# Stepwise mutation of a minibinder against an ArsR family regulator

The target is an ArsR family transcriptional regulator from unclassified Candidatus Bathyarchaeota.

Target sequence, possibly a single domain: MERDKNVDRAVEKGLGSVGKLKILRLLLERPNHAFTRYEIGKNVSNDPTSIRNDLQALVQIKWVTEFKVQHLSKYSINLNNEIVKRLAHFFRELRHIQ

Starting binder sequence: SKPQLVIDRIKVFLEKAPEMSLEEVKAVNRELIAELQVVFADPVYKQRMKEVLKDPEAKDALLHLLYNGDDVDESLEKEVSEIMKGVNELLQ

All structures and binding effects described here come from computation rather than experiment.

## Step 1: D71E

Predicted affinity decreases with D71E relative to the starting binder, the first template. In helix 4, D71 forms salt bridges with target R37 and K68 and hydrogen bonds with target S73. The variant cannot be placed reliably. Glutamate keeps the charge, so its extra length may misalign this network.

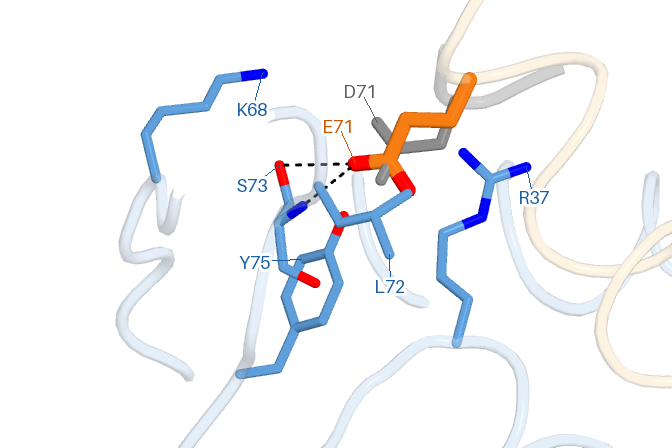
Binder mutation D71E, with the old side chain in gray, the new one in orange, and target R37, K68, L72, S73 and Y75 in blue. Dashes in these pictures mark polar contacts in a single prediction; the description keeps to bonds found in a majority of the models.

## Step 2: E77Y

E77Y, in helix 5, underperforms the template in silico. The glutamate lies against target R52 and pairs with its positive charge. A neutral tyrosine cannot form that salt bridge, which may explain the loss, although the variant's binding mode is uncertain.

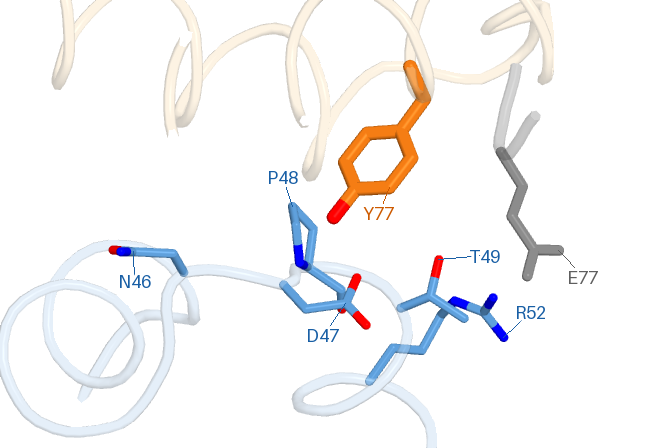
E77Y laid onto the template's pose, with target N46, D47, P48, T49 and R52.

## Step 3: D60S

D60S is strongly disfavored by the calculation. From helix 4, D60 hydrogen bonds to target Y38 and forms a salt bridge with target K42. Serine is shorter and uncharged, so it probably cannot maintain these interactions, and no dependable complex emerges.

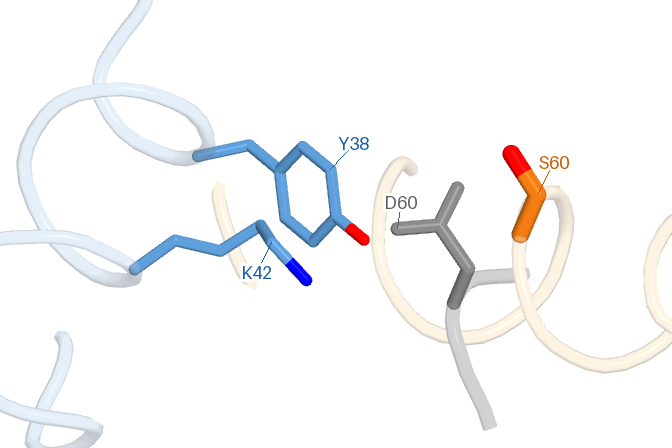
D60S beside target Y38 and K42.

## Step 4: D71A

For D71A, the predicted effect is strongly negative. Alanine removes the carboxylate that engages target R37, K68 and S73, and the binder's placement becomes uncertain. The loss exceeds that of D71E, suggesting that charge has value here even when the geometry is imperfect.

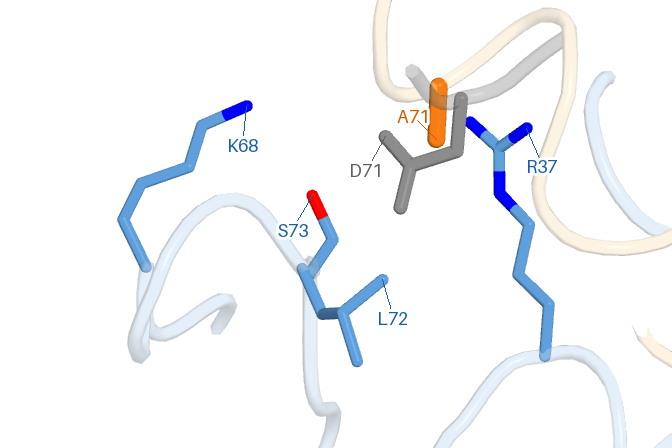
D71A with target R37, K68, L72 and S73.

## Step 5: V25F+L63A

With V25F+L63A, predicted affinity decreases sharply. In the template, V25 of helix 2 rests against target H71, while L63 of helix 4 only grazes target Y38. Phenylalanine may crowd the histidine, or alanine may loosen the binder's own packing, but no reliable model distinguishes these possibilities.

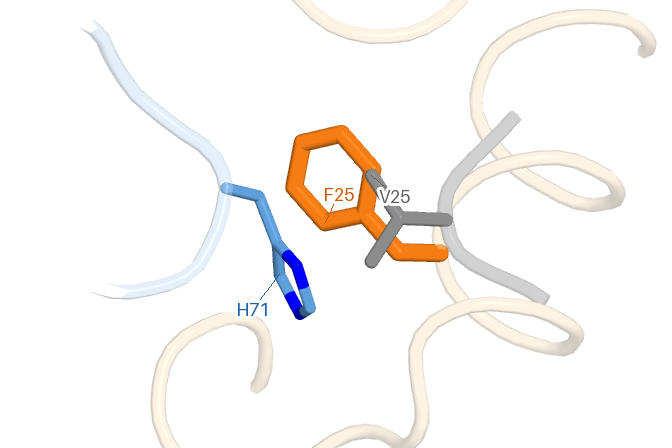
V25F next to target H71.

## Step 6: L63F+Y67F

L63F+Y67F underperforms by a wide margin in silico. Binder Y67, in helix 4, lies across target Y38, G41, N46 and P48 and hydrogen bonds to the target backbone. The pair removes its hydroxyl and adds bulk one helical turn away. The resulting complex is uncertain, and neither mutation can be blamed individually.

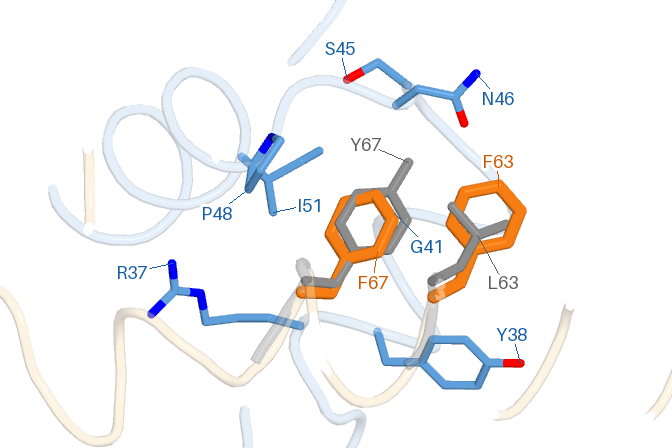
L63F+Y67F with target R37, Y38, G41, S45, N46, P48 and I51.

## Step 7: L63I

L63I is favored by the calculation and becomes the template. Leucine brushes target Y38, whereas isoleucine makes no persistent target contact. Elsewhere, binder Y67 gains packing against target R37 and D47, and binder D71 against target L72, while hydrogen bonds to the backbone of target G41 and Y38 disappear. The benefit appears indirect, perhaps because the β-branched side chain adjusts how helix 4 sits.

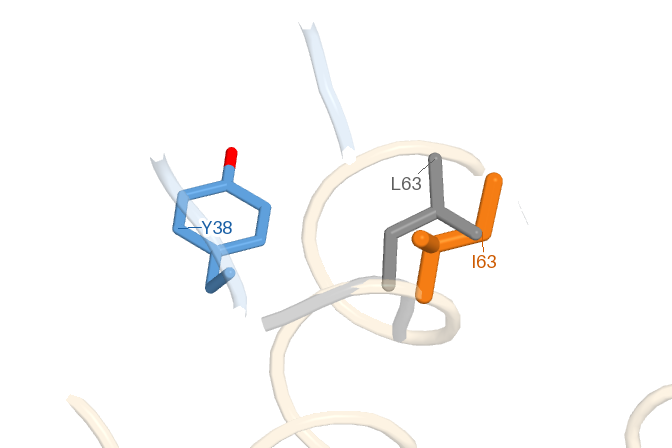
L63I near target Y38.

## Step 8: L22I+V25L

The predicted effect of L22I+V25L is strongly negative against the L63I template. Both original helix 2 residues contact target H71, and the variant has no well-defined binding mode. Because both replacements remain hydrophobic, side-chain shape probably matters at one or both positions.

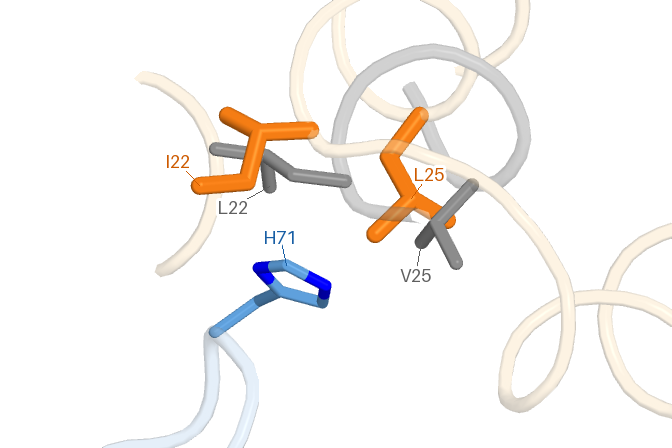
L22I+V25L around target H71.

## Step 9: D60E+D71Q

Predicted affinity decreases greatly with D60E+D71Q. The first mutation lengthens the acid that meets target Y38 and K42, and the second neutralizes the partner of target K68. Either could disturb a closely fitted polar contact, but their effects are not separated and the new geometry is unreliable.

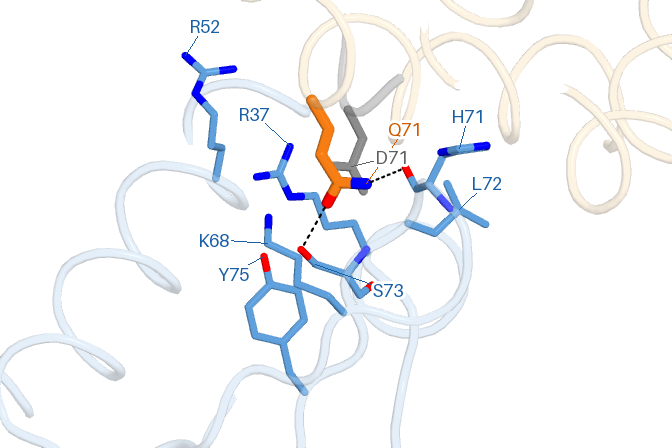
D71Q among target R37, R52, K68, H71, L72, S73 and Y75.

## Step 10: K2F

The calculation strongly disfavors K2F. This helix 1 lysine has no lasting contact with the target, yet the variant cannot be positioned with confidence. The interface contacts do not explain the result.

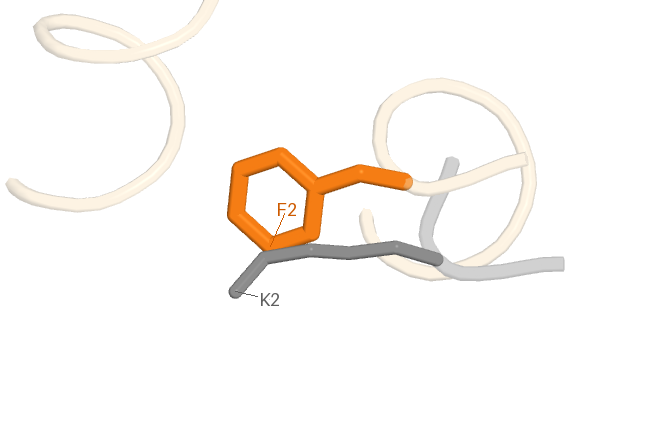
K2F, with no target residue close enough to be drawn.

## Step 11: D71S

D71S markedly underperforms the template in silico. The aspartate lies against target R37, L72 and S73 and pairs with target K68, while the variant's contacts are unresolved. Alongside the glutamate and alanine results, this suggests that the site needs both the charge and the reach of aspartate.

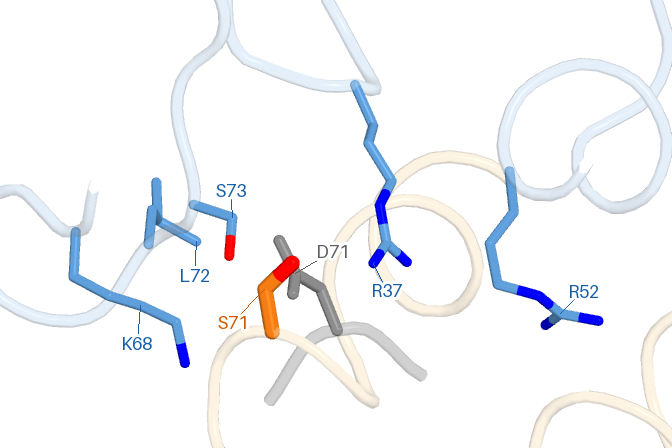
D71S with target R37, R52, K68, L72 and S73.

## Step 12: D60N

D60N has a large negative predicted effect. Asparagine is close to aspartate in size and could in principle still hydrogen bond to target Y38, but it cannot form a salt bridge with target K42. No trustworthy complex results. As with D60S, loss of the carboxylate is the likely cause.

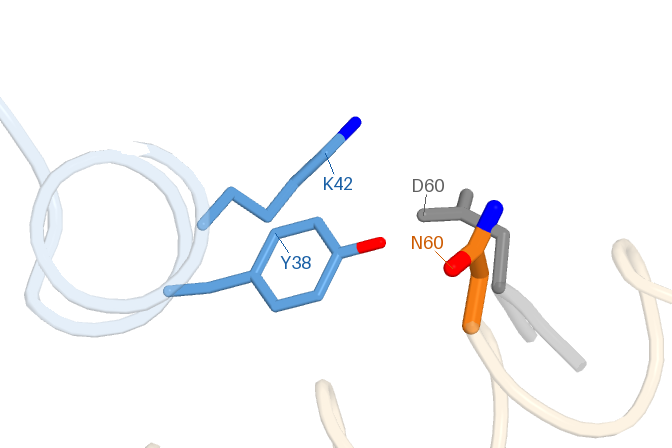
D60N beside target Y38 and K42.

## Step 13: M84A

Predicted affinity increases with M84A, which joins L63I in the template. Like methionine, the alanine in helix 5 contacts target P48. Binder S81 gains a hydrogen bond to target T49, while binder Y67 loses its packing with target N46 and a hydrogen bond to the backbone of target D47. The small, helix-favoring side chain may let helix 5 settle more comfortably against the target.

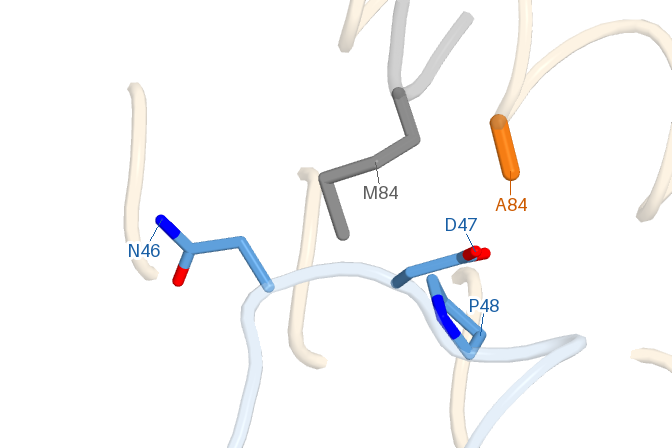
M84A with target N46, D47 and P48.

## Step 14: H64R

On the L63I+M84A template, H64R is strongly disfavored by the calculation. The helix 4 histidine rests against target Y38, and the variant's placement is doubtful. A long, positively charged side chain may be hard to accommodate among this template's neighboring residues, though the contacts establish no cause.

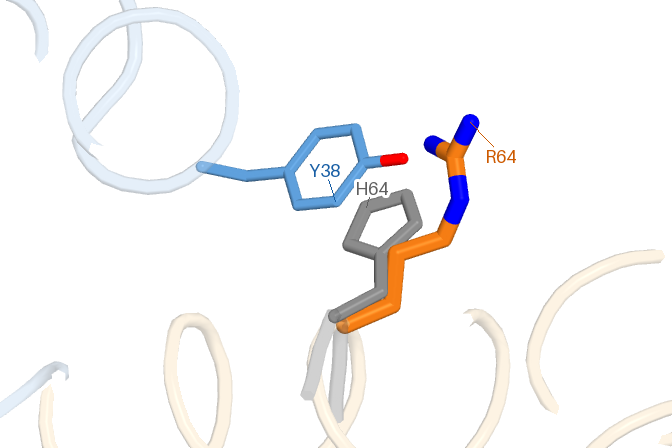
H64R next to target Y38.

## Step 15: H64R+N68F

H64R+N68F substantially underperforms in silico. Besides replacing the histidine at target Y38, it puts a bulky ring in place of binder N68, which contacts target L72 from helix 4. No credible binding mode emerges. H64R alone already carries a large penalty, so the pair shows only that N68F does not rescue it.

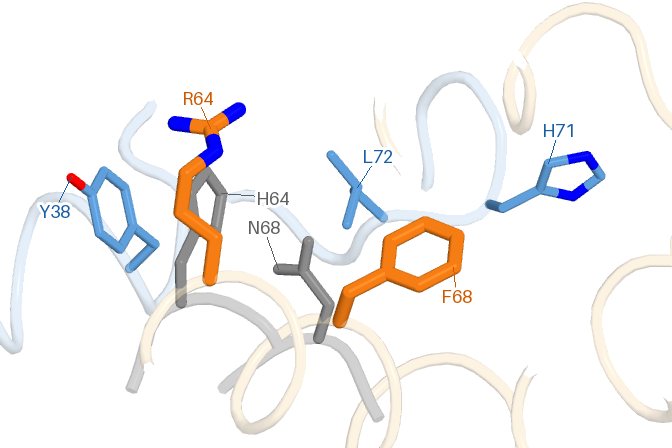
H64R+N68F with target Y38, H71 and L72.

## Step 16: H64R+Y67F

The predicted effect of H64R+Y67F is positive, and both mutations enter the template. R64 keeps the contact with target Y38. F67 gives up a hydrogen bond to the backbone of target S45, but retains the ring's packing and extends it to target N46. Binder I63 now meets target Y38, and binder D70 lies against target P48 and R52. Binder V25 loses contact with target H71, and hydrogen bonds from the binder's D71 backbone and S81 to target K68 and T49, respectively, disappear.

Since H64R alone is strongly disfavored on the same template, Y67F makes the difference when arginine is present. Removing the hydroxyl may free the ring to settle in a way that accommodates R64. Y67F is not tested alone, so whether R64 adds anything is unknown.

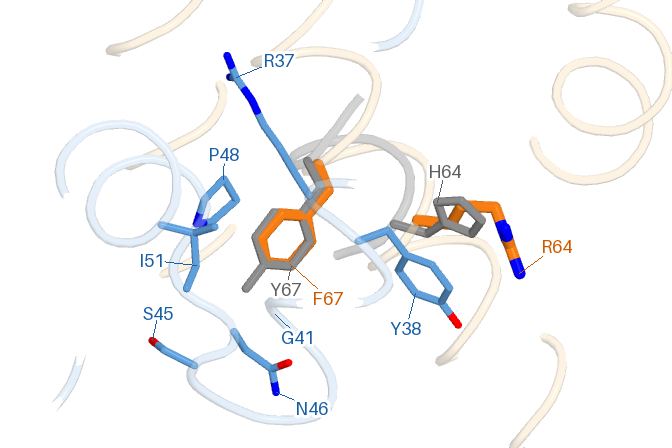
H64R+Y67F with target R37, Y38, G41, S45, N46, P48 and I51.

## Step 17: S81K

With S81K, predicted affinity decreases steeply from that of the updated template. The helix 5 serine now makes only marginal contact with target T49, so losing it hardly explains the drop. Lysine may be too long or may be repelled by nearby positive charge, but its position is not reliably modelled.

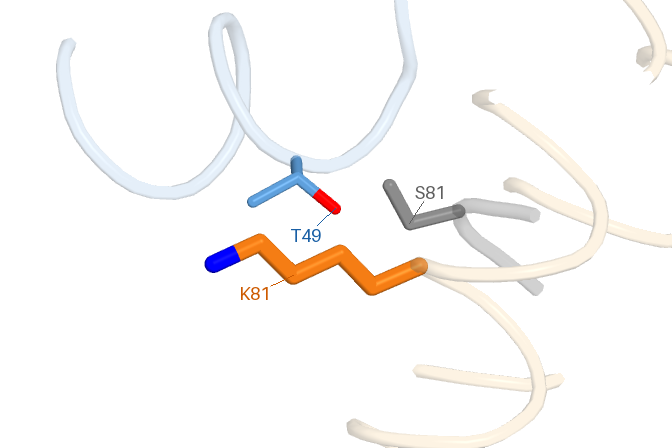
S81K near target T49.

## Step 18: N68F

N68F is heavily disfavored by the calculation. Phenylalanine preserves the asparagine's contact with target L72 and also reaches target H71, so the contacts alone do not account for the penalty. The large nonpolar ring may fit poorly where a small amide sits comfortably.

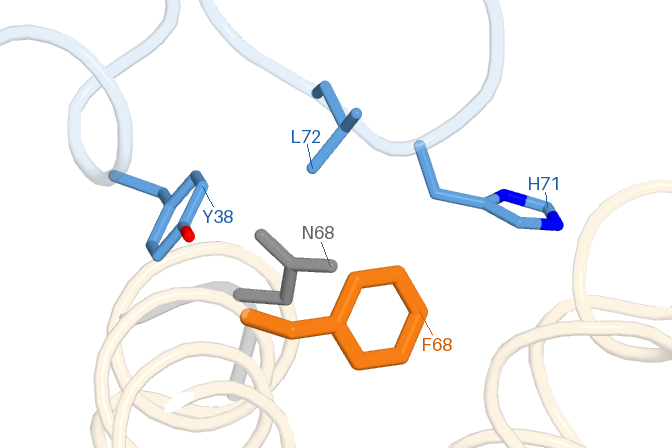
N68F with target Y38, H71 and L72.

## Step 19: P18G+L22E

P18G+L22E greatly underperforms the template in silico. Position 18, in helix 1, only skims target Q70 as either proline or glycine. E22 largely gives up the leucine's packing against target H71, and binder V72 also loses that histidine, although binder V25 regains it. Reduced hydrophobic cover is a plausible cause, but the flexibility of glycine could also contribute.

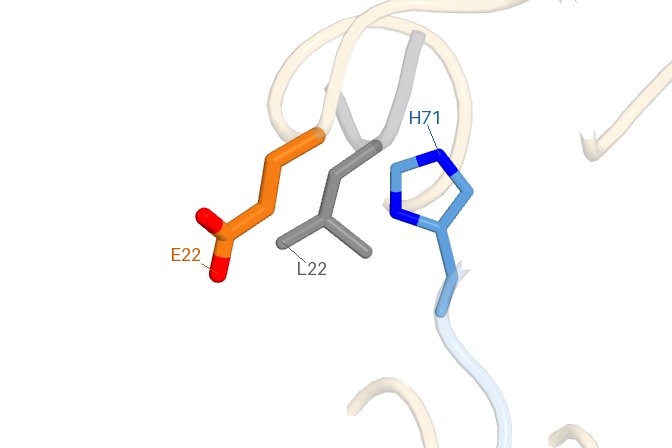
L22E beside target H71.

## Final design and target preferences

The best design is L63I+H64R+Y67F+M84A, reached in step 16. Its predicted affinity is far higher than that of the starting binder, and its interface is modelled with confidence.

Final binder sequence: SKPQLVIDRIKVFLEKAPEMSLEEVKAVNRELIAELQVVFADPVYKQRMKEVLKDPEAKDALIRLLFNGDDVDESLEKEVSEIAKGVNELLQ

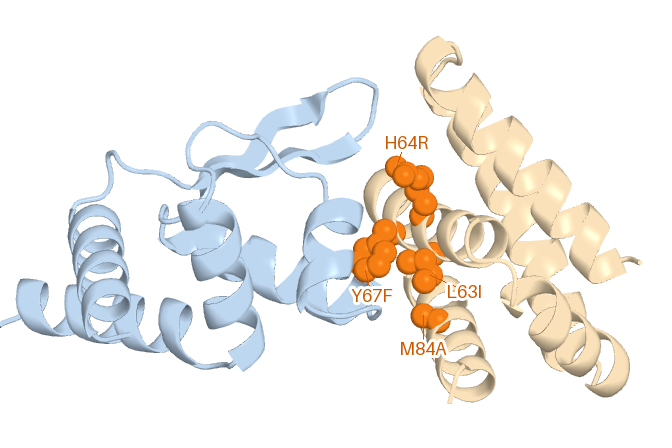
The final complex, with the target in pale blue, the binder in pale orange, and the side chains of L63I+H64R+Y67F+M84A as orange spheres.

The predictions favor a binder whose helix 4 presents an aromatic ring flanked by short acids. Binder F67 covers the target surface formed by R37, Y38, G41, N46, D47, P48 and I51. Binder D71 pairs with target R37 and K68, and D60 hydrogen bonds to target Y38; every replacement tried at these two aspartates is disfavored. Binder D70, which is never mutated, bridges target R37 and R52, and binder E77 also pairs with the latter.

Around this core, the calculation prefers isoleucine at binder position 63, small residues at 81 and 84, asparagine at 68, and the original aliphatic residues near target H71. F67 is favored together with R64, but not in the earlier pairing with F63, so the R64 and F67 combination is best kept intact. The predictions argue against neutralizing the interface acids, lengthening D71, adding bulk at 68 or 81, and assuming that a residue away from the interface, such as K2, is free to change.